# Fitting a nanobody to a bacterial protein-tyrosine-phosphatase

The starting design was a 123-residue nanobody that sat against helices, a short strand and nearby loops of a bacterial protein-tyrosine-phosphatase. All structures and outcomes described here were computed, so they are plausible predictions that no measurement has confirmed.

Target sequence: MKILMVCLGNICRSPLAEGIMKTKMPGNFVVDSAGTISMHEGEYPDKRAIKTAANHNIDISKQRSRPITRKDFETFDKIYCMDIDVLQDVVSKTRYEEERQKVSLFLEVLGDHENAEVPDPYWGDMSDFEKVFQLLDRGCDAIKNQISQS

Starting nanobody: EVQLVESGGGVVQPGRSLRLSCAASGFTFSYYVMHWVRQAPGKGLEWIGNILHKGSTYYNPSLKSLVTISRDDSTNTLYLQMNSLRAEDTAIYYCARGAGRRRRGRRGYYDSWGKGTLVTVSS

This is the structural model for those sequences.
Amino acid sequence: MKILMVCLGNICRSPLAEGIMKTKMPGNFVVDSAGTISMHEGEYPDKRAIKTAANHNIDISKQRSRPITRKDFETFDKIYCMDIDVLQDVVSKTRYEEERQKVSLFLEVLGDHENAEVPDPYWGDMSDFEKVFQLLDRGCDAIKNQISQS
Amino acid sequence: EVQLVESGGGVVQPGRSLRLSCAASGFTFSYYVMHWVRQAPGKGLEWIGNILHKGSTYYNPSLKSLVTISRDDSTNTLYLQMNSLRAEDTAIYYCARGAGRRRRGRRGYYDSWGKGTLVTVSS
Repeated sequence: MKILMVCLGNICRSPLAEGIMKTKMPGNFVVDSAGTISMHEGEYPDKRAIKTAANHNIDISKQRSRPITRKDFETFDKIYCMDIDVLQDVVSKTRYEEERQKVSLFLEVLGDHENAEVPDPYWGDMSDFEKVFQLLDRGCDAIKNQISQS
Repeated sequence: EVQLVESGGGVVQPGRSLRLSCAASGFTFSYYVMHWVRQAPGKGLEWIGNILHKGSTYYNPSLKSLVTISRDDSTNTLYLQMNSLRAEDTAIYYCARGAGRRRRGRRGYYDSWGKGTLVTVSS
């Protein structure tokens, strides 16, 4: 199974989600990440995201930001968007119903009315990055459980 | 051209229920996250909730027990069911289409709005 994590810039939230999900899934799973904008294409993740992952023994330091492409809808089985604005942008790029059905809001799997979105920590500090990490970790556990039950 | 037309407002007694509708045209309705927002007299905009393209709903925590959002993609219609209405629910109610990042950079705002429908809760 191939999983894509998507946020705006692919430097904070989706690199963390990719790194976390890789630690939870068997080696035959493919996990990648992308952004809805190309502003940061080719850049490494935000240094605060790298440090936060490292504090949890997860190395995301070699990831590179990239924009989502039409090919991603063919390649990936599941596409998880960090917030509603990202979701709307990704859905607007789909052409077929089978592509749209791949796209979900990341925290939707929790069924939690209060945690609909993974907040963007870019303007925050290290405590905001840690809160985002904890949310992503919970979401990735729920995704793992959902996949193993189907 | 994108059009959103709310209807179903009016004067209603406290404790009663009301269902609002929003007729959408000029875009592929089934692709969009749709929102309900309200504005009470002299107050700012208050987000009520939304409904995603696959039907999942999210609500303002202060309102979640009082409202239900649904959509019918075959008729391009968004609904808001409101129960146990109180005087503080008096407001203009708007439906809004969710914006993608392309128009606003990194921030999500509504990119199209209806003109609203007035709900007045009074005895």

Numbering runs sequentially along each chain, without an antibody scheme. In CDR1, the nanobody's first binding loop, Tyr31 met the target's Arg100, while Tyr32 and Val33 lay over its Gln88 and Ile84. CDR2 spread across target residues from Leu87 to Ala116, and Arg101 of CDR3 formed a salt bridge with the target's Asp85. Each variant was made from the running best, initially this design, and compared with it.

## Where CDR1 and CDR2 meet the target

Changing Tyr31 to Asn in CDR1 made predicted affinity fall sharply. The tyrosine had rested against the target's Arg100 and hydrogen-bonded to it, whereas the variant could not be placed reliably. A short, polar side chain may be unable to cover that surface.

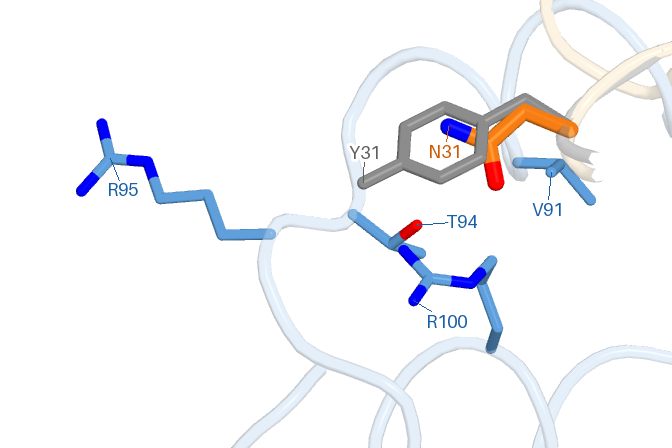
Tyr31 to Asn, overlaid on the earlier pose near target Val91 and Arg100, with the old side chain gray, the new one orange and target residues blue. Dashes in these pictures mark polar contacts in a single prediction; the description keeps to bonds found in a majority of the models.

Leu52 to Gly with Tyr58 to Ser, both in CDR2, was far inferior by the score. The leucine had touched the target's Leu87 and Leu105, and the tyrosine its Leu105, His113 and Ala116. No dependable pose emerged, plausibly because so much nonpolar surface was removed, though the two effects cannot be separated.

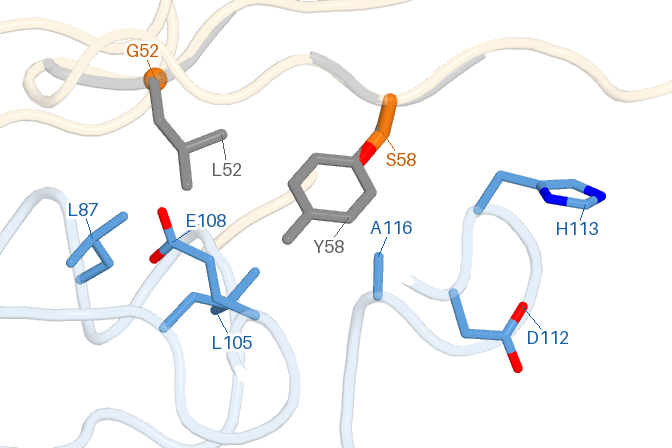
Leu52 to Gly and Tyr58 to Ser, overlaid on the earlier pose near target Leu87, Leu105 and His113.

Pairing Tyr32 to Thr in CDR1 with Tyr58 to Arg in CDR2 was expected to reduce affinity. The variant gave up one ring against the target's Gln88 and another against its Leu105, His113 and Ala116. Its placement was uncertain, and either loss could have mattered.

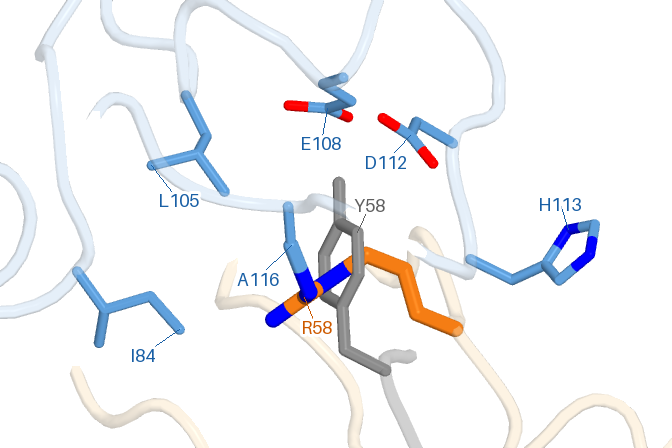
Tyr58 to Arg beside target Leu105, His113 and Ala116.

With Tyr31 to Ile in CDR1 and Lys54 to Thr in CDR2, predicted affinity fell. The lysine had hydrogen-bonded to the target's Ser104 and the backbone of Gln101 and Val103. Threonine lacks that reach, but without a trustworthy pose this pair alone could not show which replacement was responsible.

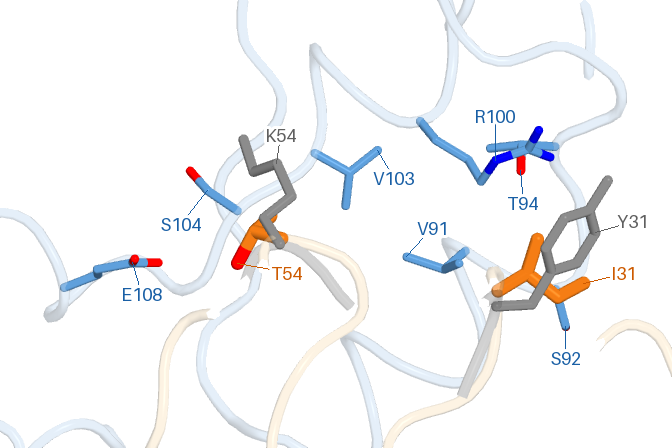
Tyr31 to Ile and Lys54 to Thr, with target Val91, Arg100, Val103 and Ser104.

## The base of CDR3

Gly98 to Ser, at the start of CDR3, made predicted affinity rise sharply, and the variant became the running best. Glycine had only grazed the target's Gln88, whereas serine settled against it. The nanobody's Arg101 also gained a backbone hydrogen bond to the target's Asp89. Serine may have both filled a small gap and steadied the loop, since it is less flexible than glycine.

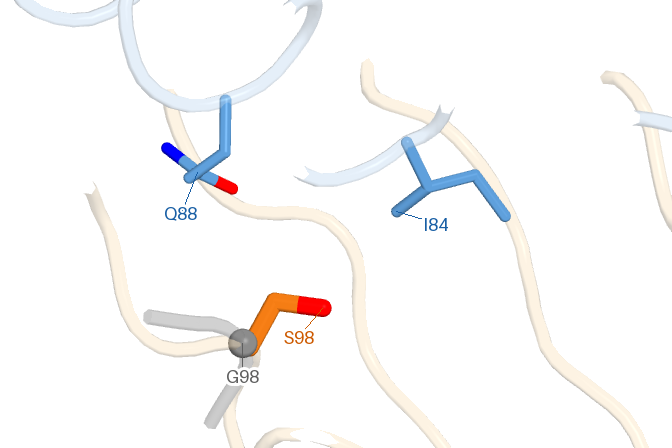
Gly98 to Ser beside target Ile84 and Gln88.

Next door, Ala99 to Tyr was far inferior by the score. Both residues made only glancing contact with the target's Gln88, and the nanobody's Arg101 lost its backbone bond to Asp89. The bulky ring may have disturbed the loop while offering nothing in return.

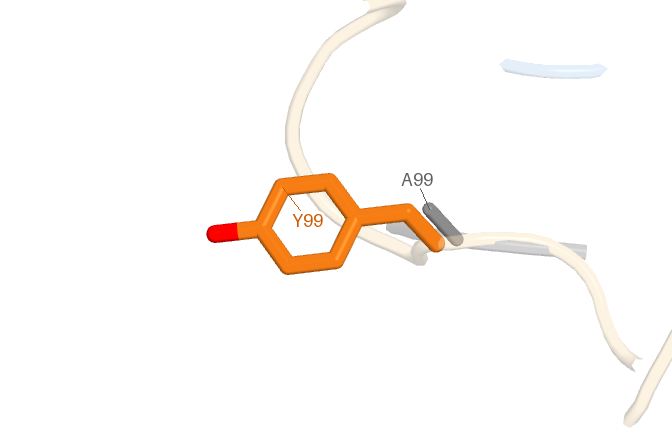
Ala99 to Tyr, with no target residue close enough to draw.

## The far end of CDR2

Predicted affinity fell on changing Tyr59 to Asn in CDR2. A hydrogen bond between its backbone and that of the target's His113 gave way to faint contact with His113 and Glu114. In CDR3, Arg102 gained contact with the target's Asp85, while Arg101 lost its bond to Asp89. Because the lost bonds involved backbone, the side chain probably acted indirectly.

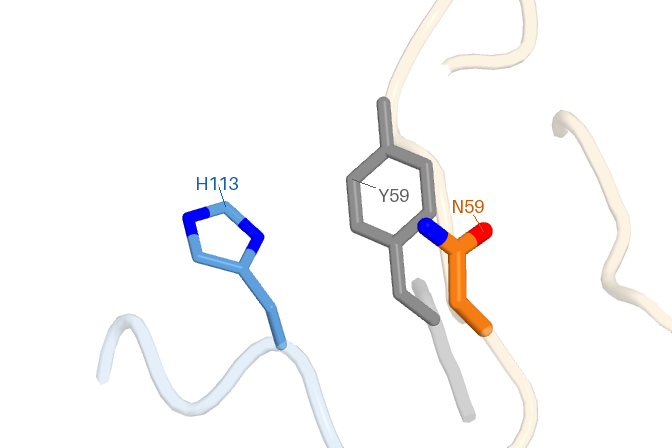
Tyr59 to Asn beside target His113.

The neighboring replacement, Tyr58 to Trp, was expected to reduce affinity. Tryptophan kept contact with the target's His113 and Ala116 but left Leu105. Although the nanobody's Tyr31 reached Val91, bonds to the target's His113, Glu114 and Asp89 disappeared, suggesting that the larger ring shifted the fit.

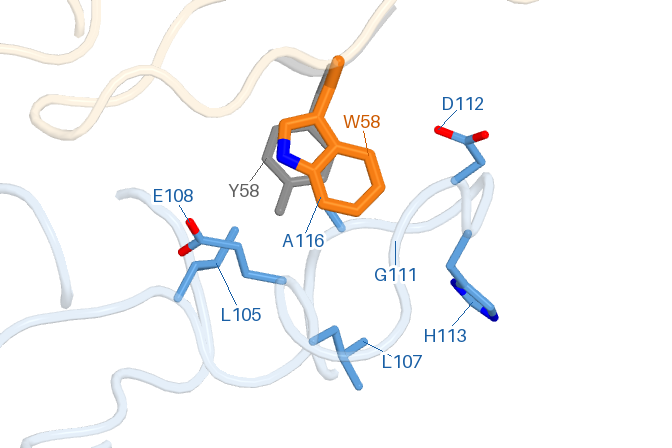
Tyr58 to Trp among target Leu105, His113 and Ala116.

## Around the target's helices and strand

Val33 to Leu in CDR1 was inferior by the score. Leucine kept valine's contact with the target's Ile84 and backbone bond to Gln88, and added packing against Leu87 and Gln88. Elsewhere, the nanobody's Tyr31 gained a bond to the target's Arg95 backbone, while Tyr59 lost its bond to His113. These mixed changes do not clearly explain the result.

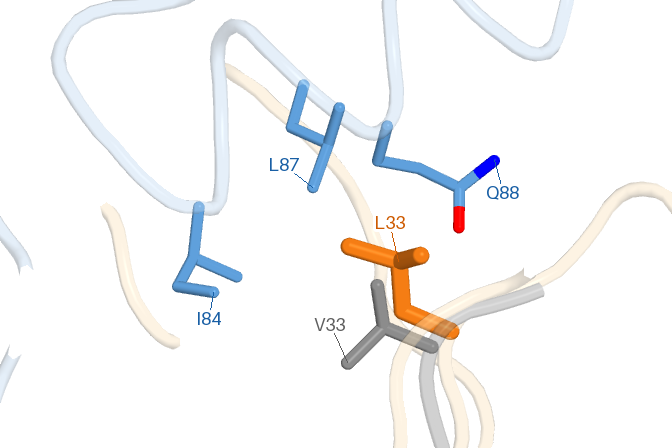
Val33 to Leu beside target Ile84, Leu87 and Gln88.

On its own, Tyr31 to Ile left predicted affinity essentially unchanged, and the running best kept tyrosine. Isoleucine lost the hydrogen bond to the target's Arg100 but lay against Arg100 and Val91 and preserved the backbone bond to Gln88. Nonpolar coverage seemed sufficient here, which points to Lys54 to Thr as the likelier cost in the earlier pair.

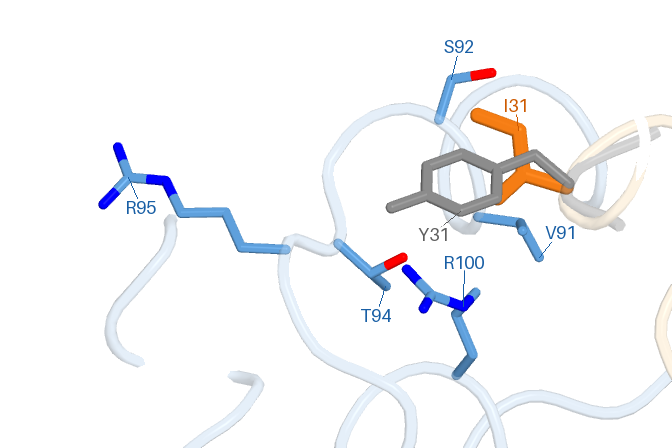
Tyr31 to Ile near target Val91 and Arg100.

Combining Tyr31 to Glu with Lys54 to His sent predicted affinity steeply down. No reliable pose showed what became of the old contacts with the target's Arg100, Gln101, Val103 and Ser104. Glutamate offers little nonpolar surface and histidine lacks lysine's reach, so either could have contributed.

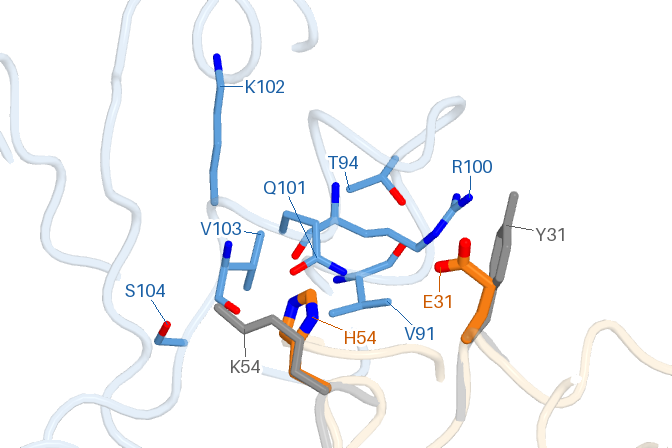
Tyr31 to Glu and Lys54 to His, overlaid on the earlier pose near target Arg100, Gln101 and Ser104.

Leu52 to Met in CDR2 was expected to reduce affinity greatly. Methionine still touched the target's Leu105 but traded Leu87 for Ile84, and the nanobody's backbone bonds from Tyr31 to Gln88 and Arg101 to Asp89 were lost. This patch appeared to need leucine's branched shape as well as its oily character.

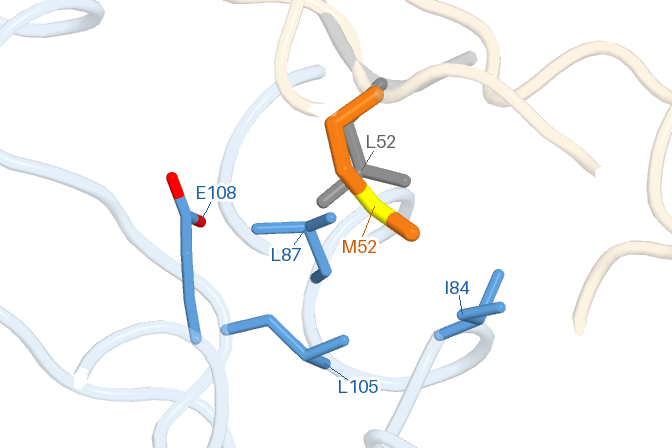
Leu52 to Met among target Ile84, Leu87 and Leu105.

Also in CDR2, Lys54 to Phe proved far inferior by the score. The variant had no convincing placement. A phenyl ring cannot donate the hydrogen bonds that lysine had made to the target's Gln101, Val103 and Ser104, which probably explains the drop.

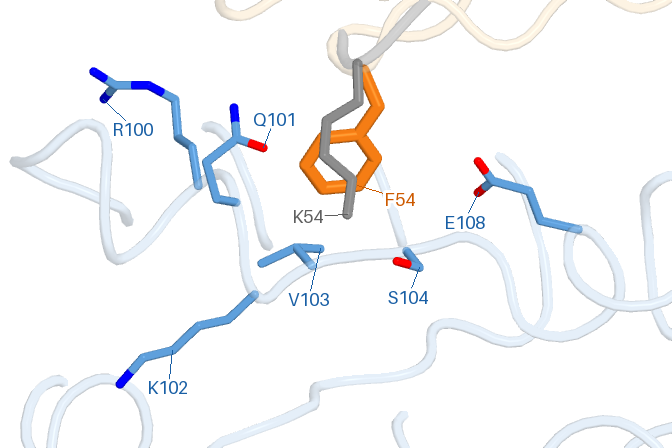
Lys54 to Phe, overlaid on the earlier pose near target Gln101, Val103 and Ser104.

## CDR2, CDR3 and the target's acidic residues

Changing Ala99 to Pro in CDR3 lowered predicted affinity. Like alanine, proline scarcely met the target's Gln88, and the backbone bond from the nanobody's Arg101 to Asp89 was lost. Together with the tyrosine result, this suggests that position 99 mattered through loop shape.

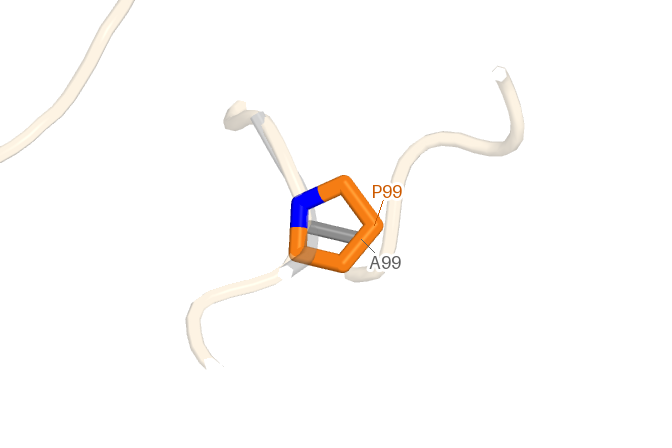
Ala99 to Pro, with no target residue near enough to show.

The CDR2 pair Lys54 to Asn and Ser56 to Asn was inferior by the score. Asn56 kept serine's hydrogen bond and packing with the target's Glu108. Asn54 also bonded to Glu108, abandoning Gln101, Val103 and Ser104, and CDR3 lost its bond to Asp89. The contacts cast suspicion on position 54, although neither replacement was tested alone.

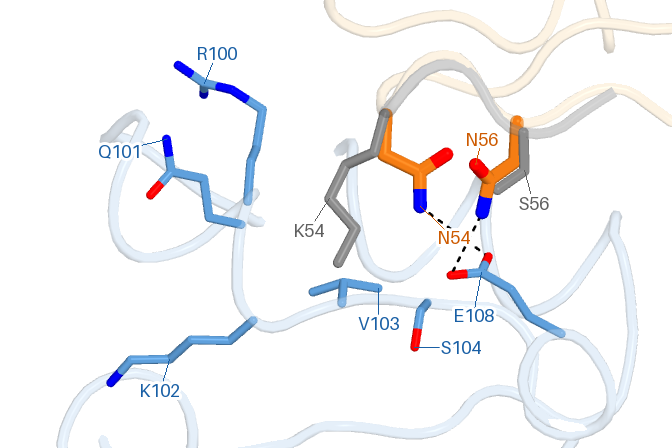
Lys54 to Asn and Ser56 to Asn near target Gln101, Val103, Ser104 and Glu108.

Ser56 to Tyr brought a large fall in predicted affinity. Serine had sat close to the target's Glu108 and hydrogen-bonded to it, while the variant's position remained unresolved. There may have been too little room for a hydroxyl carried on a large ring.

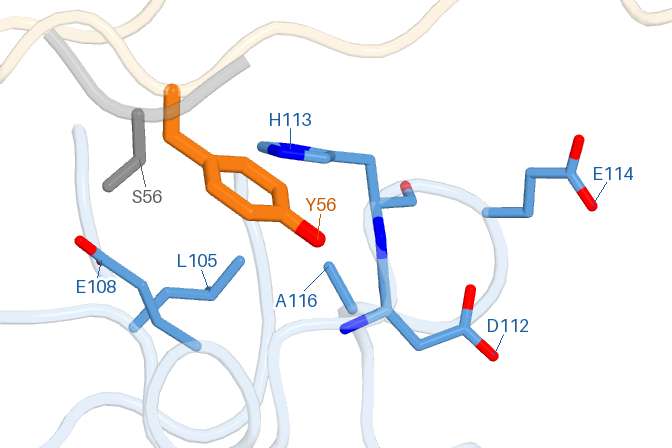
Ser56 to Tyr near target Leu105, Glu108 and His113.

Ser56 to Thr in CDR2, together with Tyr109 to Ser in CDR3, was expected to enhance affinity, and both entered the running best. Threonine kept serine's interactions with the target's Glu108. Tyr109 had only brushed the target's Asp85, and Ser109 made no lasting contact. Elsewhere, hydrogen bonds to the target's His113 and Asp89 and a contact with Glu114 were lost, so the contacts neither explain the gain nor assign it to either replacement.

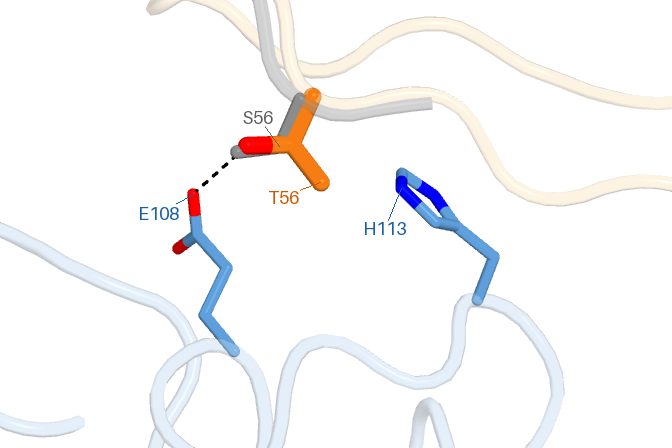
Ser56 to Thr beside target Glu108 and His113.

Arg101 to Tyr in CDR3 was far superior by the score and was carried forward. In the previous running best, arginine had leaned on the target's Leu8 and Asp85. Tyrosine extended that contact to Asp83 and Val86, hydrogen-bonded to Asp83 and restored the backbone bond to Asp89.

The rest of the loop adjusted too. The nanobody's Arg107 moved against the target's Asp83 and Asp85, and its Gly108 backbone bonded to Asp85, while its Arg104 let go of Leu8, Asp120 and Tyr122. A ring tipped with a hydroxyl probably suited this mixed nonpolar and acidic patch.

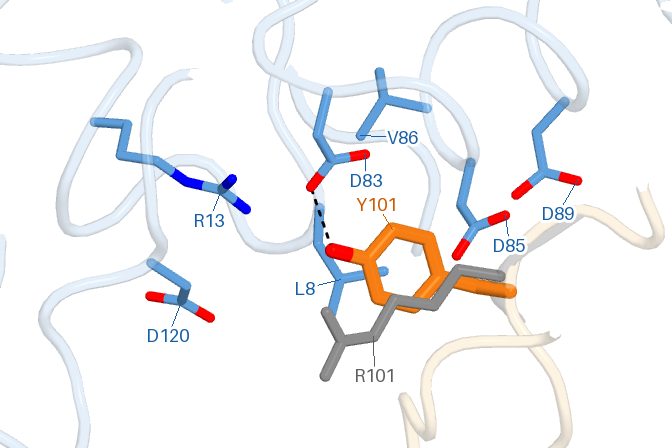
Arg101 to Tyr among target Leu8, Asp83, Asp85, Val86 and Asp89.

## What this target wants from a binder

The best design overall carried Ser56 to Thr, Gly98 to Ser, Arg101 to Tyr and Tyr109 to Ser. It was far superior to the start by the score, and its interface was modelled with confidence.

Final nanobody: EVQLVESGGGVVQPGRSLRLSCAASGFTFSYYVMHWVRQAPGKGLEWIGNILHKGTTYYNPSLKSLVTISRDDSTNTLYLQMNSLRAEDTAIYYCARSAGYRRRGRRGSYDSWGKGTLVTVSS

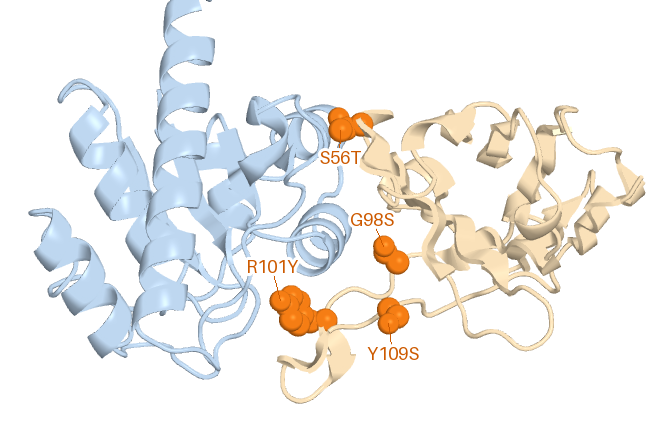
The whole final complex, with the target pale blue, the nanobody pale orange and side chains that differ from the start as orange spheres.

In CDR2, the predictions favor a branched Leu52 against the target's Leu87 and Leu105, and Tyr58 over its Leu105, His113 and Ala116. They also favor a long hydrogen-bond donor, Lys54, at the target's strand, and a small hydroxyl side chain at position 56 facing its Glu108. In CDR1, they prefer a compact Val33 and accept either tyrosine or isoleucine at position 31 to cover the target's Arg100.

In CDR3, they favor Ser98 against the target's Gln88, alanine at position 99 and Tyr101 across the patch around the target's Asp83. In the final model, the nanobody's Arg107 complemented that patch through salt bridges to Asp83, Asp85 and Glu117.

The predictions argue against short polar replacements at binder positions 31 and 59, aromatic rings at 54, 56 and 99, and proline at 99. Even the conservative-looking Leu33, Met52 and Trp58 were disfavored, suggesting that this surface is as selective about shape as about chemistry.